The target, a putative glycosyl transferase from Enterobacteriaceae: MPSKLTNILAVGGNAVITAEAHTELGQLCETFPGIAVCVEPESVEALVAGIRQALLLPKHNTVAREYAERTLDKENVLRQFINDIRG

The starting design, a 71-residue minibinder: SESAEIAAVEALAERVEKALPELIEEMRRSGSQRIILILHEAMSKSKNPSVRRVYAEKMERIESKFNAANQ

Folding the sequences together gives this model.
């Protein structure tokens, strides 16, 4: 997952992402509806519509914020667990 | 063909770039909305690595122009 995406999710911002459904980013959008505006790649019309859709969203994206908080906590816990069993 | 696919990617990118000024103006009128474009991470529908690279480079340039206008 790109750092720029992680950062915008963490502050509850709105991202517009091009992704096909079978990809990691496409699956993210399907699993957590409202986390970002996901549009099909290689379509001018889809991208323009997606940006305009994002402009109408609430300024604070709670789905994105909550996802980032859960994901960050899980990664920290897993990292600590791995370090413990190595030690 | 590879050259035909690259030309299509370049044409797509040109069309998006021509739409950017209007979209940036719409974003600025929306106030303090924080919108970030993430375009270059998407895979092109082509399986040709050269086409995918050109697609990613063009999308990264568009992304940079739009996201810089957020400032």
């Amino acid at each position: 997952m790109p750092s720029k995406l992680t950062n915008i999710l963490a502050v509850g911002g709105n991202a517009v992402i091009t992704a096909e459904a079978h990809t990691e980013l496409g699956q993210l959008c399907e699993t957590f509806p409202g986390i970002a505006v996901c549009v099909e790649p290689e379509s001018v019309e889809a991208l323009v519509a997606g940006i305009r859709q994002a402009l109408l969203l609430p300024k604070h994206n709670t789905v994105a914020r909550e996802y980032a908080e859960r994901t960050l906590d899980k990664e920290n816990v897993l990292r600590q667990f791995i370090n413990d069993i190595r030690g | 063909s590879e050259s035909a696919e690259i030309a299509a990617v370049e044409a797509l990118a040109e069309r998006v770039e021509k739409a950017l000024p209007e979209l940036i103006e719409e974003m600025r009128r929306s106030g303090s909305q924080r919108i970030i474009l993430i375009l270059h991470e998407a895979m092109s529908k082509s399986k040709n690595p050269s086409v995918r690279r050109v697609y990613a480079e063009k999308m990264e340039r568009i992304e940079s122009k739009f996201n810089a206008a957020n400032q």

The site combines a strand edge, target N14 to T18, with a helical face bearing target V44, L47, V48, I51 and L55. Binder residues 36 to 39 pair with the strand, while the binder's helices cover the hydrophobic face and reach the charged target residues E42, E45 and R52. All structures and outcomes here are computed, not measured. Each candidate is built on and compared with the baseline, the best design so far.

The first candidate is S32A/M43S. Binder S32 hydrogen-bonds to target K59, and M43 grazes target P41. The pair is predicted to be neutral, so the baseline stays. A32 loses contact, but the binder's G31 backbone now bonds to target K59, which may compensate.

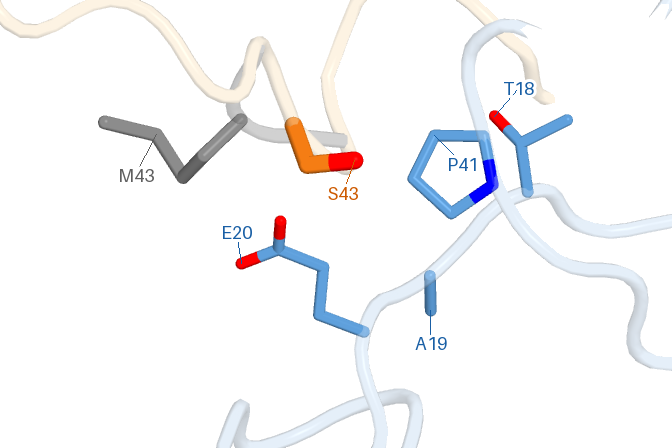
M43S near target E20 and P41, with the old side chain gray, the new one orange and target residues blue. Throughout, dashed lines are the polar contacts of just the one model drawn; only those that persist from model to model count as bonds in the text.

V16M/E41A changes a helix residue lying against target V44 and L47 and a loop residue touching target P2. The modelled interface improves, and both edits carry forward. M16 keeps the same partners, A41 disengages, and the binder's H40 backbone bonds to target T18. Methionine may fill the hydrophobic patch better, though neither edit is tested alone.

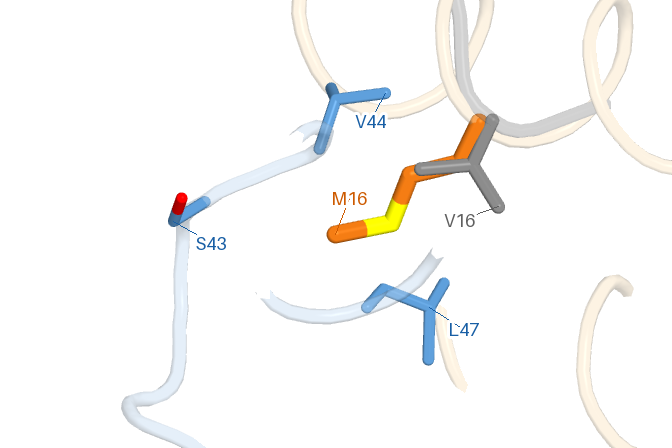
V16M beside target S43, V44 and L47.

I36G/L39I alters the binder strand, where I36 rests on target K4 and I8, and L39 on target T18. It is predicted to be beneficial and becomes the baseline. G36 gives up side-chain packing but retains backbone bonds to target N14 and V16, while binder H40 pairs with target T18 and meets target A19 and T23. The extended pairing plausibly outweighs the lost packing.

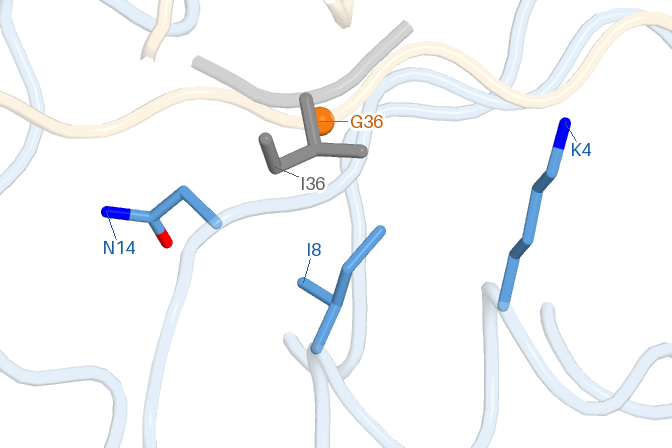
I36G with target K4, I8 and N14.

In R15Q/E63D, the original arginine leans on target V44 and the glutamate forms a salt bridge with target K4. The modelled interface deteriorates sharply. D63 preserves the bridge, whereas Q15 hardly reaches target V44. Losing a positive charge near target E45 may matter, but the contacts do not fully explain the drop.

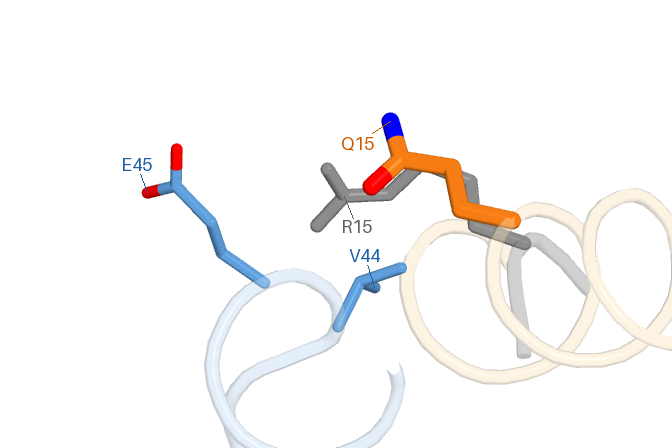
R15Q near target V44 and E45.

M16F/E22L/S32E/F66L replaces residues contacting target V44 and L47 (M16), R52 (E22), K59 (S32) and I51 (F66). The combination is predicted to be strongly deleterious. F16 still packs, but the other new side chains only brush their partners. The broken salt bridge to target R52 and thinner cover on target I51 are likely costs.

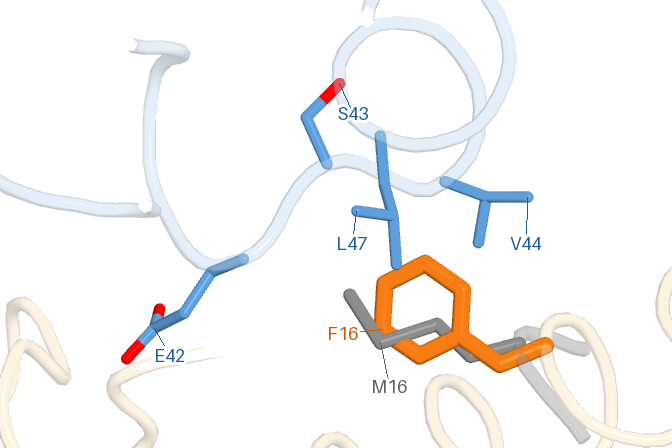
M16F among target E42, S43, V44 and L47.

Next comes I35V/M43S/S46Y/K65L. Binder I35 sits on target A54 and L55, M43 skims target E42, and S46 and K65 have no stable partner. The modelled interface improves, making this the baseline. V35 keeps its packing, binder S43 hydrogen-bonds to target E42, and the S44 backbone bonds to target E20. A better-anchored loop may be responsible, although M43S brings no gain in its earlier pairing with S32A.

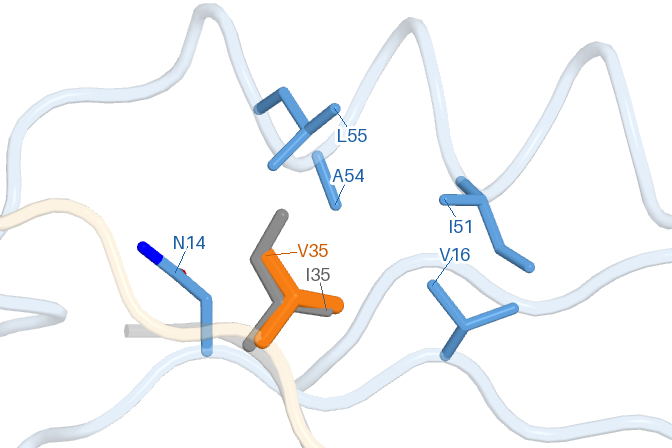
I35V near target I51, A54 and L55.

A19V/L23A/Y46F/Y55K involves A19, just within reach of target V44 and V48; L23, nestled against target V48, I51 and R52; and tyrosines at target E42. These edits are predicted to be strongly deleterious. V19 gains packing and K55 a salt bridge to target E42, but A23 retains only a faint contact with target I51. Losing leucine's bulk probably outweighs those gains.

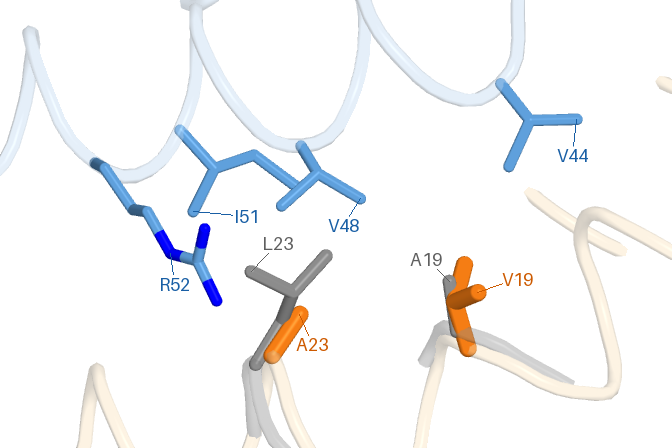
L23A and A19V facing target V44, V48, I51 and R52.

In G36P/I38V/Y46N/N67D, the old G36 and I38 pair with the target strand, while Y46 and N67 lightly touch target E42 and K4, respectively. The modelled interface deteriorates badly. Backbone pairing disappears at both strand positions, although D67 gains a salt bridge to target K4. Proline, which lacks a backbone NH to donate, is the likeliest cause.

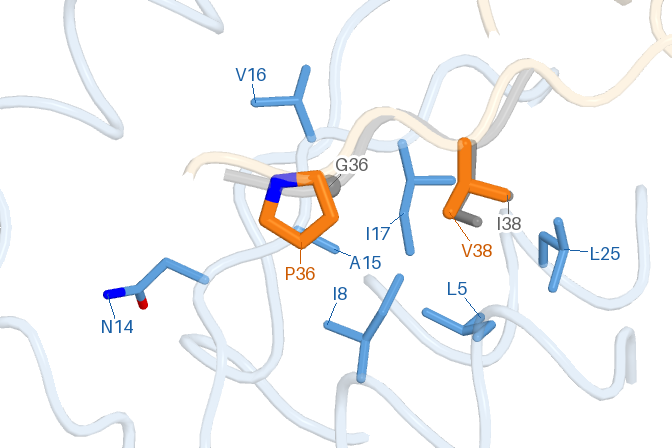
I38V and G36P along target N14 to I17, with target L5 and I8.

E26N/M27Q/I39N/N67Q changes a salt-bridge partner of target R52 (E26), residues lying on target L55 (M27) and T18 (I39), and a marginal contact with target K4 (N67). It is predicted to be deleterious. Q27 still packs and N39 hydrogen-bonds to target T18, but N26 loses the bridge. Both the missing charge and reduced hydrophobicity may contribute.

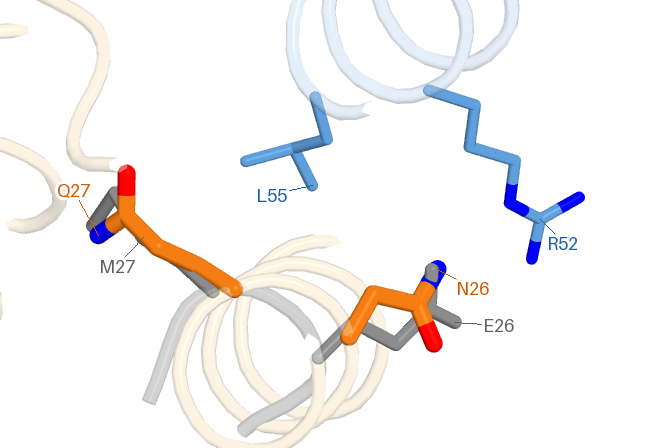
E26N and M27Q beside target R52 and L55.

For V35F/I38K/K45L/F66L, the baseline has V35 on target A54 and L55, I38 on target K4, L5 and I17, K45 near target E20 and E42, and F66 on target I51. The modelled interface deteriorates severely. L45 gains packing, but F35 disengages, L66 scarcely reaches its partner, and K38 keeps only its pairing with target V16. Lysine probably suits this largely hydrophobic spot beside target K4 poorly.

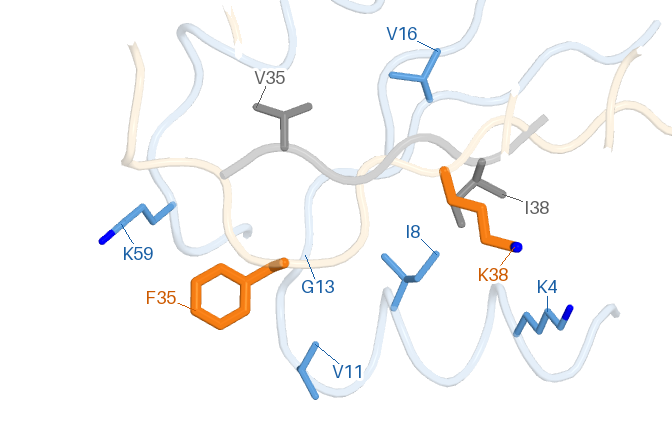
I38K and V35F, with the old binder laid onto the new pose, near target K4, I8, V16 and K59.

L23Q/V35F/I39L/N67W edits L23 and V35 on the target's helical face, I39 on target T18, and N67 at the fringe of target K4. This candidate is predicted to be strongly deleterious. F35 packs widely here and L39 shifts to target L47, yet polar links to target R52, A54 and K59 vanish. The ring may displace its loop, while Q23 puts an amide on hydrophobic surface.

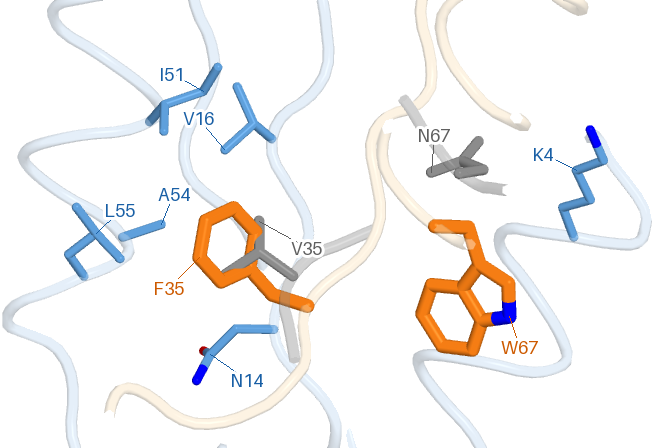
V35F and N67W with target K4, V16, I51, A54 and L55.

With R15M/S44K, the outgoing arginine touches target V44 and bridges to target E45, and the serine hydrogen-bonds to target E20. The modelled interface deteriorates. M15 and K44 still lie against target V44 and E20, respectively, but the salt bridge and serine's bonds are gone, suggesting that packing cannot replace them.

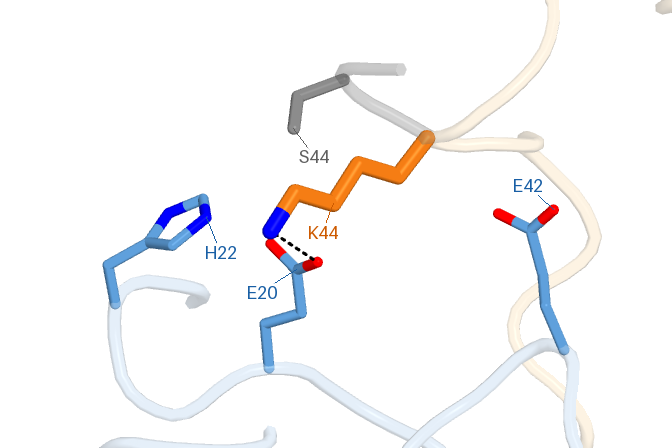
S44K near target E20, H22 and E42.

H40R/F66L replaces the histidine paired with target T18 and tucked against target A19, T23 and L25, plus the ring on target I51. The pair is predicted to be strongly deleterious. Both new residues make only glancing contacts, so either loss could be responsible.

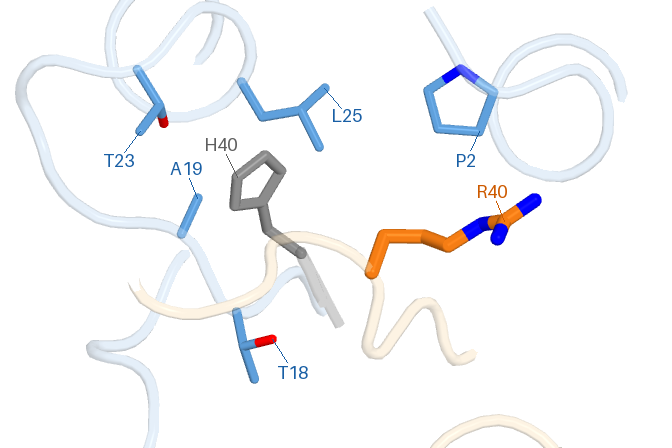
H40R among target T18, A19, T23 and L25.

Y55L/F66I exchanges aromatic residues resting on target E42 and I51, respectively. The modelled interface deteriorates steeply. Both replacements keep those partners, so the contacts explain little; the broader rings may fit better or support the binder's fold.

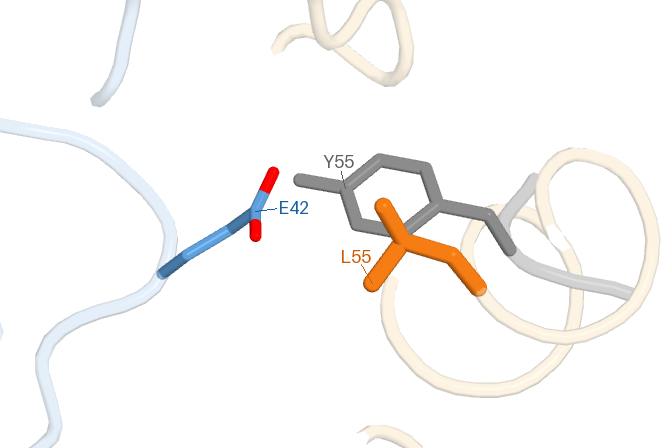
Y55L beside target E42.

In M27F/I38Y/H40Q/N67W, the original M27 covers target L55, I38 and H40 pair with the target strand, and N67 grazes target K4. The edits are predicted to be deleterious. Pairing survives, Q40 bonds to target E20 and W67 gains packing, but Y38 leaves target K4 and L5, and binder L37 and I39 lose contacts. Tyrosine may be too bulky to seat the strand well.

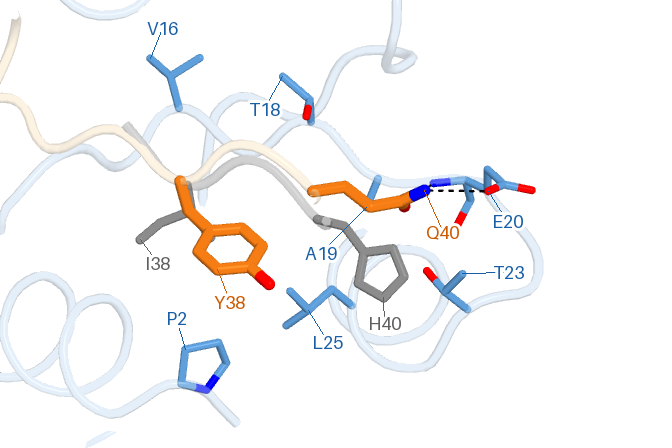
I38Y and H40Q with target P2, T18, E20 and L25.

E26V/R34E/L37S/Y55R affects E26's bridge to target R52, R34's slight contact with target N14, L37's packing against target V16 and L47, and Y55's against target E42. The modelled interface deteriorates greatly. E34 and S37 form backbone bonds to the target strand and R55 bridges to target E42, but the bridge to target R52 breaks and binder I38 now meets target L47 and I51. Removing leucine may let the strand slip.

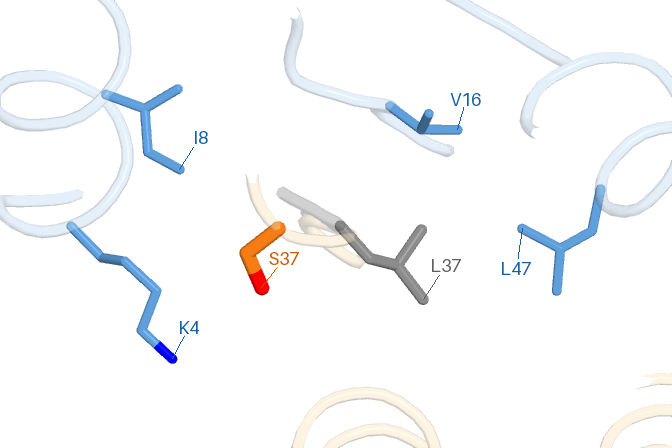
L37S near target K4, I8, V16 and L47.

The best design carries V16M/I35V/I36G/L39I/E41A/M43S/S46Y/K65L, and its confidently modelled interface improves greatly on the start: SESAEIAAVEALAERMEKALPELIEEMRRSGSQRVGLIIHAASSKYKNPSVRRVYAEKMERIESLFNAANQ

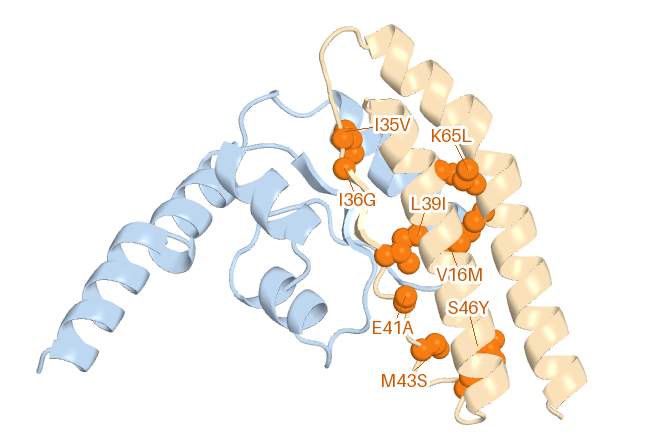
The final complex, with the target pale blue, the binder pale orange and side chains differing from the start as orange spheres.

The predictions favor backbone pairing from binder G36, I38 and H40 to target N14, V16 and T18, supported by aliphatic L37 and I38 and the histidine ring. On the helical face they favor hydrophobic binder M16, L23 and M27, a compact V35 and aromatic F66. Around the rim, they favor binder R15 opposite target E45, E22 and E26 opposite target R52, Y55 against target E42, and serines at 43 and 44 bonding to target E42 and E20.

Because the edits come in groups, individual preferences remain inferences. The predictions disfavor candidates with proline or polar side chains at binder positions 36 to 39, phenylalanine at 35, a small or polar residue at 23, no ring at 55 or 66, or neutral replacements at 15, 22 and 26.